Q: The target is a DUF1934 domain-containing protein from Caldicellulosiruptor: MKKDVLIFVKGTQEYPINSLENSIEFFTEGTFYKKGESFYVTYKESELTGLEGTTTTFKIQPNHITLIRYGDVTSTLIFEPGKRHISTYITEEGVIMIGVYTKKMKVDLTENGGEVFVEYAIDLDSHMMSENDFLLKIKEAGVKN

The starting minibinder is: MKYKLYLKFKEKLKGVSDEEEDEFAYSILQAIAKILGLDEPNDGFKLSAEEKDIKKVKAILKVLFLGQLFELFIEEIN

Computed backbone of the complex, before any changes:
Amino acid sequence: MKKDVLIFVKGTQEYPINSLENSIEFFTEGTFYKKGESFYVTYKESELTGLEGTTTTFKIQPNHITLIRYGDVTSTLIFEPGKRHISTYITEEGVIMIGVYTKKMKVDLTENGGEVFVEYAIDLDSHMMSENDFLLKIKEAGVKN
Amino acid sequence: MKYKLYLKFKEKLKGVSDEEEDEFAYSILQAIAKILGLDEPNDGFKLSAEEKDIKKVKAILKVLFLGQLFELFIEEIN
Repeated sequence: MKKDVLIFVKGTQEYPINSLENSIEFFTEGTFYKKGESFYVTYKESELTGLEGTTTTFKIQPNHITLIRYGDVTSTLIFEPGKRHISTYITEEGVIMIGVYTKKMKVDLTENGGEVFVEYAIDLDSHMMSENDFLLKIKEAGVKN
Repeated sequence: MKYKLYLKFKEKLKGVSDEEEDEFAYSILQAIAKILGLDEPNDGFKLSAEEKDIKKVKAILKVLFLGQLFELFIEEIN
């Protein structure tokens, strides 16, 4: 059964020049449910991310996360600890592929919400771009009324 | 090629020379060019591109959230 939730989203990016760091955080409303062994979280992206109008869905398992975005740019990112996956971005200008290597993943979810943390590196054709993390905190929006 | 592209940091980095900033920004643009199959960039930290390639560069900057760090400059070659 889908639940209305409040989601805290925080992402950080660190670049290899003078330890340059960038971060974005926001609260949003979304939906959350469990189906089989997977949890699903869906929300609309904040304009702070530059992806306003995009719907983001996470399919979350203890050691595998798929992030799907539908909007002006449709994308699929795959996170699996200790592995590199090719993430795809489908744009009007063609398909863009980037490498995502997952360093650490912590999934602490129940049907009532919880936390997800992922630490990962991004590369373009094996050229290392940034070291990143994201944090999701998911809390029920309250009693149904 | 109809255009020259380059990236500049939106804000000056502490303890980093202008040339070091431009060299790093160029390395980002070079990586983008490589996945797009573009020719090697020219001297002066610029990438030669056509209008269709500019749209692809902009798309990559957007999906990687680099638009908050960099401004893309576009020079027409005439």

A: All structures and outcomes here are computer predictions, with no binding measured.

Q: The first candidate makes Lys14→Val in a binder loop and Ser27→Tyr in helix 1. Lys14 has a backbone hydrogen bond with target Asn18, and Ser27 grazes target His127. What happens?

A: The pair is predicted to be neutral, so the starting design remains the reference. Val14 keeps the backbone bond. Tyr27 lies against target His127 and Met129 and hydrogen-bonds to the Met128 backbone, without evident benefit.

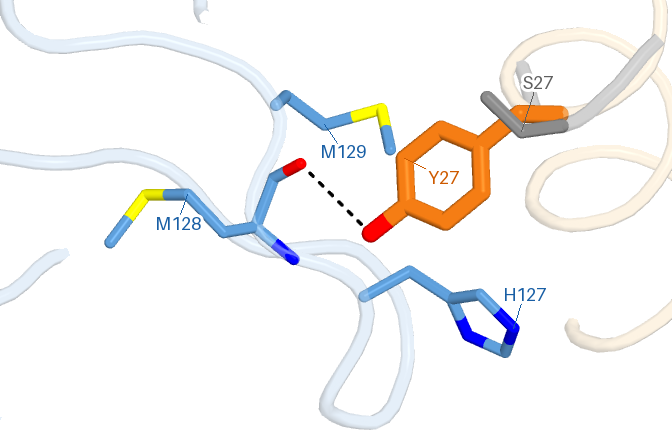
Ser27→Tyr beside target His127, Met128 and Met129, with the old side chain gray, the new one orange and target residues blue. Dashes in these pictures mark polar contacts in a single prediction; the text follows the consensus of the predictions, so the two can differ.

Q: What about Ile35→Val in helix 1, with Gln68→Lys and Leu69→Ile in the loop after helix 2? On the target, Ile35 touches Leu124 and Asp125; Gln68 touches Ile24 and hydrogen-bonds to Asn22 and the Leu48 backbone; Leu69 meets Tyr15, Leu20 and Asn22.

A: This candidate comes out ahead in the prediction and becomes the reference. Val35 loses Asp125, and both loop residues lose Asn22, while their other contacts persist. The contacts don't explain the gain.

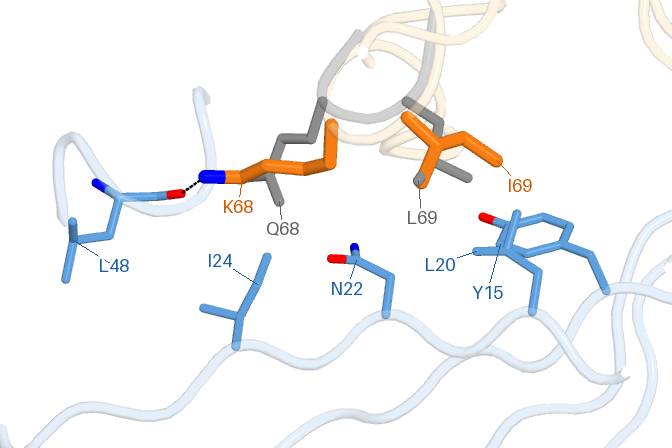
Gln68→Lys and Leu69→Ile near target Tyr15, Leu20, Asn22, Ile24 and Leu48.

Q: In helix 1, Glu21 brushes target Ile17, and Phe24 rests on target Pro16 and Ile17. How do Glu21→Arg and Phe24→Glu fare?

A: Predicted affinity falls, and both are dropped. Arg21 finds no lasting partner, and Glu24 keeps only Ile17. A carboxylate is probably a poor replacement for a ring on this nonpolar patch.

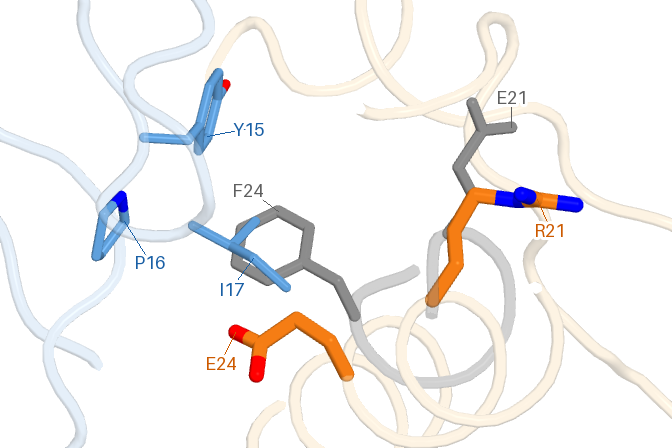
Phe24→Glu and Glu21→Arg near target Tyr15, Pro16 and Ile17.

Q: Next come Ile32→Val in helix 1, Ala59→Leu and Val63→Asn in helix 2, and Ile69→Ala. On the target, Ile32 grazes Leu124, Ala59 grazes Thr91 and Ile96, Val63 contacts Val73 and Tyr89, and Ile69 contacts Tyr15 and Leu20.

A: The set is predicted to be very damaging and is discarded. Leu59 reaches Val73 and Thr91, but Asn63 loses Val73 and Ala69 loses Leu20. Weakening two hydrophobic contacts is a plausible cause.

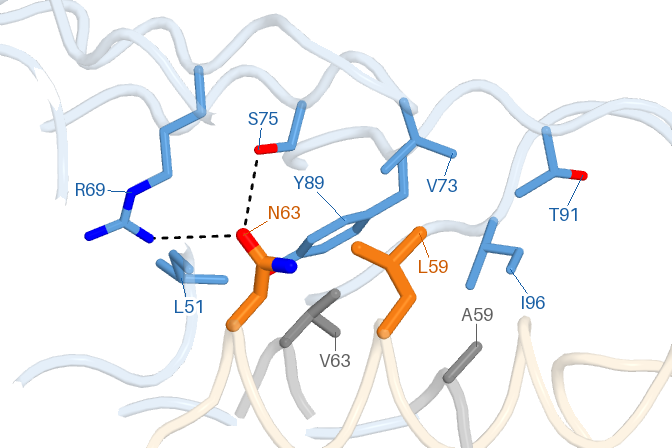
Val63→Asn and Ala59→Leu near target Val73, Tyr89, Thr91 and Ile96.

Q: And Phe24→Ile with Lys68→Asn? Phe24 covers target Pro16 and Ile17, while Lys68 touches target Ile24 and bonds to the Leu48 backbone.

A: This is expected to be a much weaker binder, so the reference stands. The prediction cannot place it reliably on the target. Losing the ring or shortening residue 68 could be responsible.

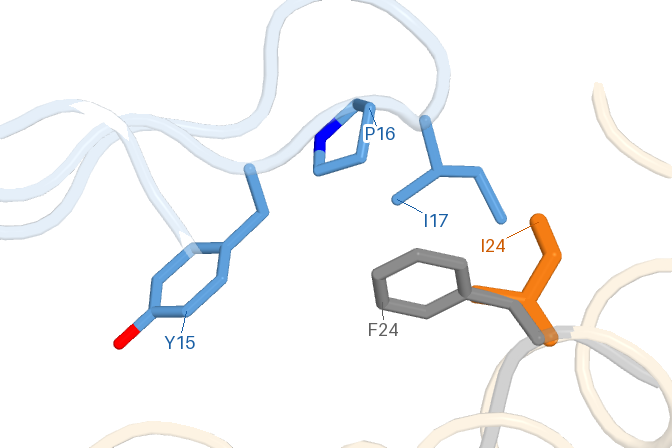
Phe24→Ile, overlaid on the earlier design's pose, near target Tyr15, Pro16 and Ile17.

Q: Binder Asp18, in helix 1, and Asp43, in a loop, have no consistent target contact. What do Asp18→Glu and Asp43→Glu do?

A: They are predicted to be tolerated, but aren't retained. Both keep their charge and stay clear of the target, which probably explains it.

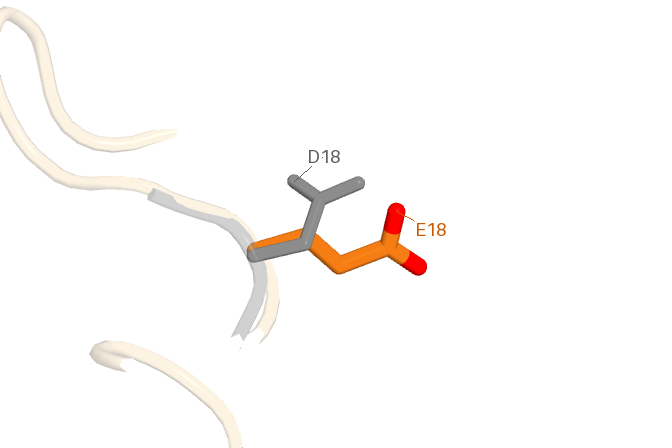
Asp18→Glu, with no target residue close enough to draw.

Q: Take Lys14→Ser, Val16→Leu, Lys55→Glu and Lys68→Phe. Loop residue Val16 touches target Ile17 and Asn18, and Lys55 in helix 2 touches target Glu93. Lys14 and Lys68 bond to target Asn18 and Leu48, respectively.

A: Predicted affinity is about level, and the reference stays. Ser14 keeps the backbone bond, Leu16 retains only Ile17, and Glu55 leaves Glu93. Phe68 loses its hydrogen bond but lies against target Asn22 and Ile24. Gains and losses may cancel.

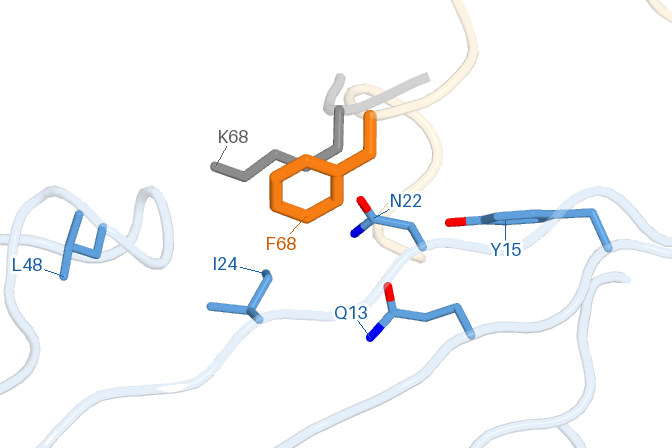
Lys68→Phe near target Asn22, Ile24 and Leu48.

Q: What of Phe24→Tyr and Ala31→Val, both in helix 1? Phe24 sits on target Pro16 and Ile17, and Ala31 on target His127.

A: Together they are predicted to be beneficial, giving a new reference. Tyr24 preserves the ring's contacts, while Val31 adds target Leu124 and Met129. Fuller hydrophobic packing may be the reason, though neither substitution appears alone.

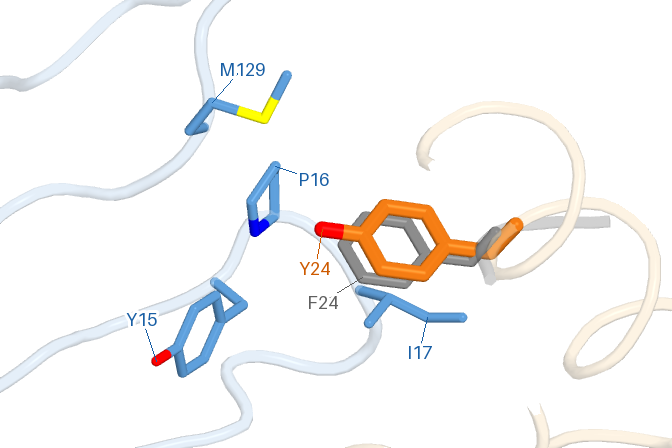
Phe24→Tyr near target Tyr15, Pro16, Ile17 and Met129.

Q: Now Tyr6→Glu and Val16→Ala. Tyr6, in the binder's first strand, has no regular target partner, and Val16 leans on target Asn18.

A: The prediction is essentially unchanged, and neither is kept. Glu6 stays off the interface and Ala16 only skims Asn18, suggesting that this contact matters little.

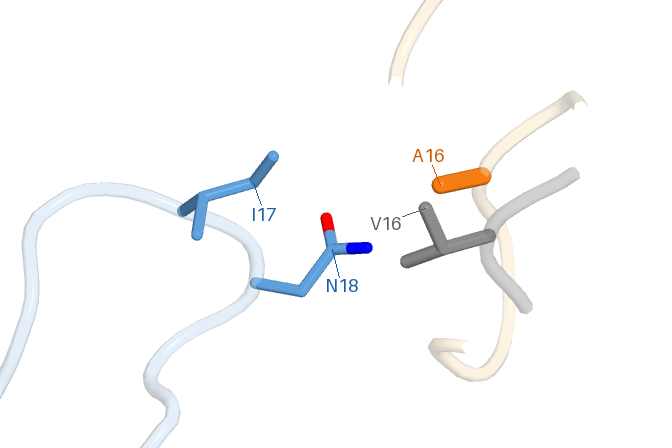
Val16→Ala beside target Ile17 and Asn18.

Q: Lys56 in helix 2 grazes target Glu93, and Phe65, in the following loop, touches target Leu51. How about Lys56→Met and Phe65→Lys?

A: Predicted affinity rises, making this the reference. Met56 settles against Glu93. Lys65 trades Leu51 for target Gln13 and a backbone hydrogen bond to Tyr15. Either could help, although that bond also appears with Phe65 in neutral candidates.

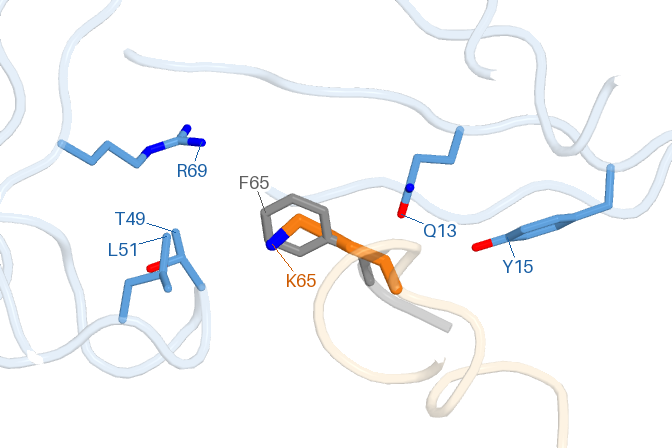
Phe65→Lys near target Gln13, Tyr15 and Leu51.

Q: Consider Lys34→Ile, Ile60→Glu, Leu66→Phe and Lys68→Glu. Lys34 in helix 1 forms a salt bridge with target Asp125, and Ile60 in helix 2 contacts target Ile96. Loop residue Leu66 meets target Tyr15, and Lys68 now just skirts target Asn22, Ile24 and Leu48.

A: The candidate comes out far behind in the prediction and is set aside. No dependable bound arrangement emerges. Removing the salt bridge and putting a charge against Ile96 are both plausible causes.

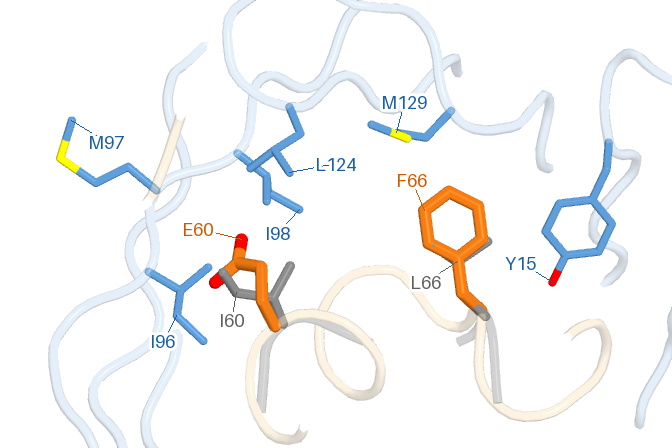
Leu66→Phe and Ile60→Glu, overlaid on the earlier design's pose, near target Tyr15, Ile96, Ile98 and Leu124.

Q: What about Val35→Ile and Leu66→Ile? Val35 currently touches target Leu124 and Asp125, and Leu66 touches target Tyr15.

A: They are predicted to be deleterious and aren't carried forward. Both keep their partners, but binder Leu64 loses target Leu124, and binder Lys65 lies near the like-charged target Arg69. The altered shapes may shift the fit.

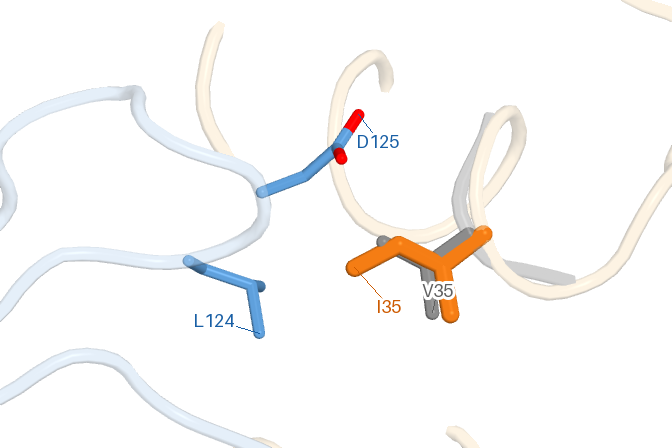
Val35→Ile beside target Leu124 and Asp125.

Q: And Lys34→Asp, Met56→Gln and Ile60→Met? The old residues engage target Asp125, Glu93 and Ile96, respectively.

A: Predicted affinity falls sharply, so the reference holds. Asp34 loses the salt bridge, and Gln56 hardly reaches Glu93. Met60 adds target Leu124, but binder Leu64 loses it, and Val31 loses target Met129. An acid near Asp125 is probably unfavorable, and packing may suffer too.

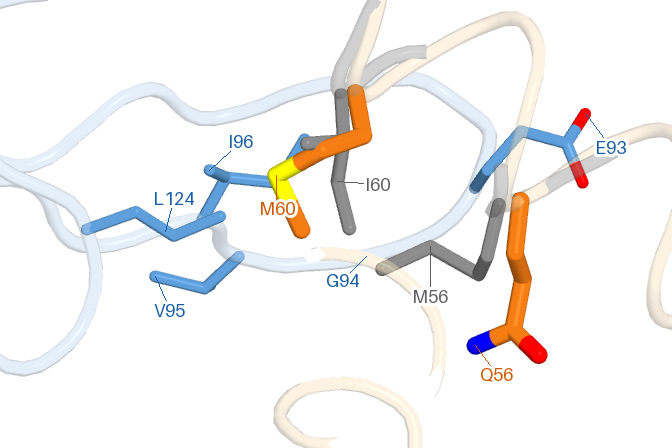
Ile60→Met and Met56→Gln near target Glu93, Ile96 and Leu124.

Q: Another candidate combines Val35→Ala with Lys55→Ser, Ala59→Ser and Leu64→Phe in helix 2. On the target, Val35 touches Leu124 and Asp125, Lys55 and Ala59 touch Glu93, and Leu64 touches Leu124 and Met129.

A: It is expected to be a weaker binder and is passed over. Phe64 adds target Ile98, Ile122, Asp123 and a backbone bond to Tyr15. However, Ala35 loses Asp125, Ser59 makes only glancing contact, Val31 loses Met129 and Val63 loses target Ile96. The larger ring may displace its neighbors.

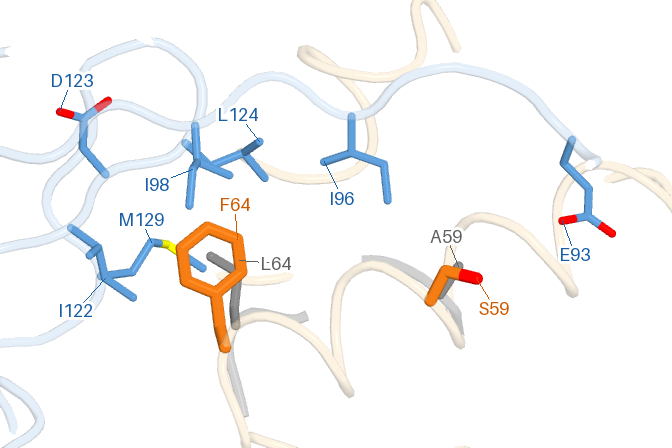
Leu64→Phe and Ala59→Ser near target Glu93, Ile96, Ile98, Ile122, Leu124 and Met129.

Q: How do Val31→Leu and Lys34→Arg fare? Val31 contacts target Leu124, His127 and Met129, and Lys34 pairs with target Asp125.

A: They come out behind in the prediction and are dropped. Arg34 keeps the salt bridge and adds a hydrogen bond to His127, but Leu31 and binder Leu64 both lose Met129. The bulkier pair may loosen packing there.

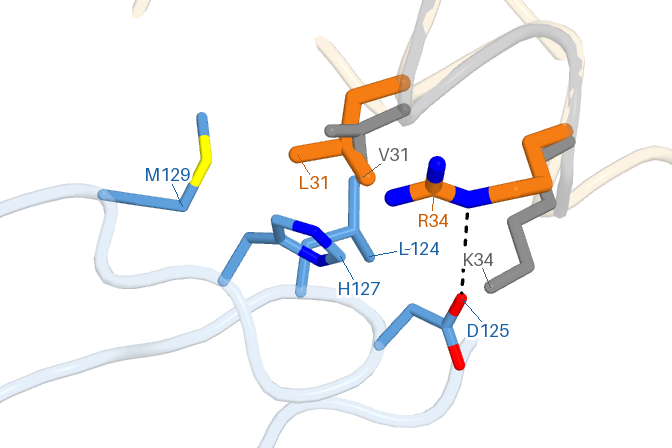
Val31→Leu and Lys34→Arg near target Leu124, Asp125, His127 and Met129.

Q: In the loops, take Leu13→Thr, Lys14→Asn and Lys65→Ser. Leu13 touches target Ile17 and Leu20, Lys14 bonds to target Asn18, and Lys65 engages target Gln13 and Tyr15.

A: The set is predicted to be neutral, leaving the reference in place. Thr13 moves to Asn18, Asn14 loses its bond, and binder Ile69 loses Leu20. Ser65 keeps only the backbone bond to Tyr15. These lost contacts appear dispensable.

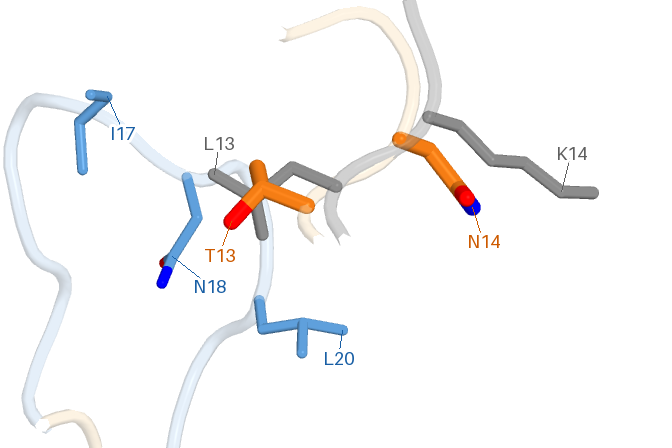
Leu13→Thr and Lys14→Asn near target Ile17, Asn18 and Leu20.

Q: Phe9, in the first strand, and Leu13 both touch target Ile17 and Leu20. What about Phe9→Trp and Leu13→Val?

A: Predicted affinity hardly moves, and the pair isn't adopted. Trp9 keeps only Ile17 and Val13 makes faint contact, while binder Val16 gains Ile17, perhaps compensating.

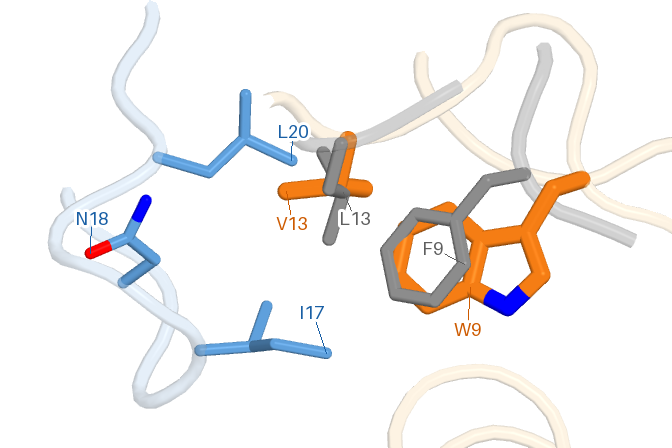
Leu13→Val and Phe9→Trp near target Ile17, Asn18 and Leu20.

Q: And Leu13→Val with Asp22→Lys in helix 1 and the loop substitutions Asp43→Glu and Phe45→Tyr? Only Leu13 has lasting target contacts, with Ile17 and Leu20.

A: The combination is predicted to be advantageous and becomes the reference. Val13 keeps Leu20, binder Val16 picks up Ile17, and the other three stay off the target. Val13 and Glu43 each appear in neutral candidates too, and the contacts leave the gain unexplained.

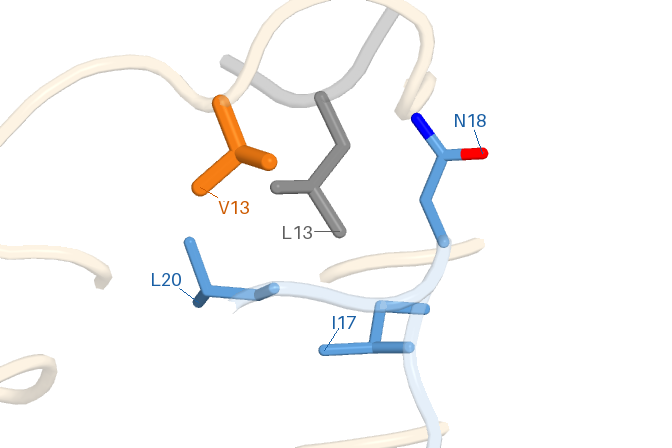
Leu13→Val near target Ile17, Asn18 and Leu20.

Q: Which design is best overall?

A: That last candidate, expected to be a much stronger binder than the starting design: MKYKLYLKFKEKVKGVSDEEEKEYAYSILQVIAKVLGLDEPNEGYKLSAEEKDIKMVKAILKVLKLGKIFELFIEEIN

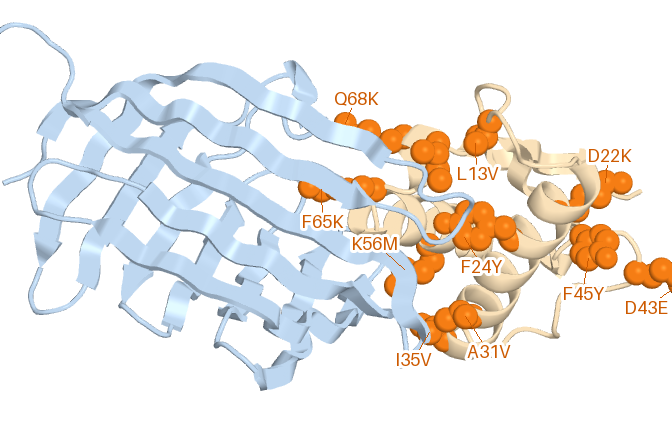
The final complex, with the target pale blue, the binder pale orange and side chains that differ from the start as orange spheres.

Q: What does this target want from a binder?

A: Substitutions come in groups, so individual preferences are inferences. The predictions favor compact hydrophobic side chains on the target's Tyr89, Ile96, Ile98, Leu124 and Met129 surface: binder Val31, Val35, Ile60, Val63 and Leu64. At its edges, they favor Lys34 against target Asp125 and Met56 against Glu93.

Along target residues 15 to 20, they favor an aromatic ring at binder position 24 over Pro16 and Ile17, with Leu66 and Ile69 on Tyr15. Binder positions 13, 14, 16 and 65 appear more forgiving.

They argue against losing the ring at 24 or the positive charge at 34, placing polar residues at 60 or 63, and enlarging 31, 35 or 64 at the expense of neighboring contacts.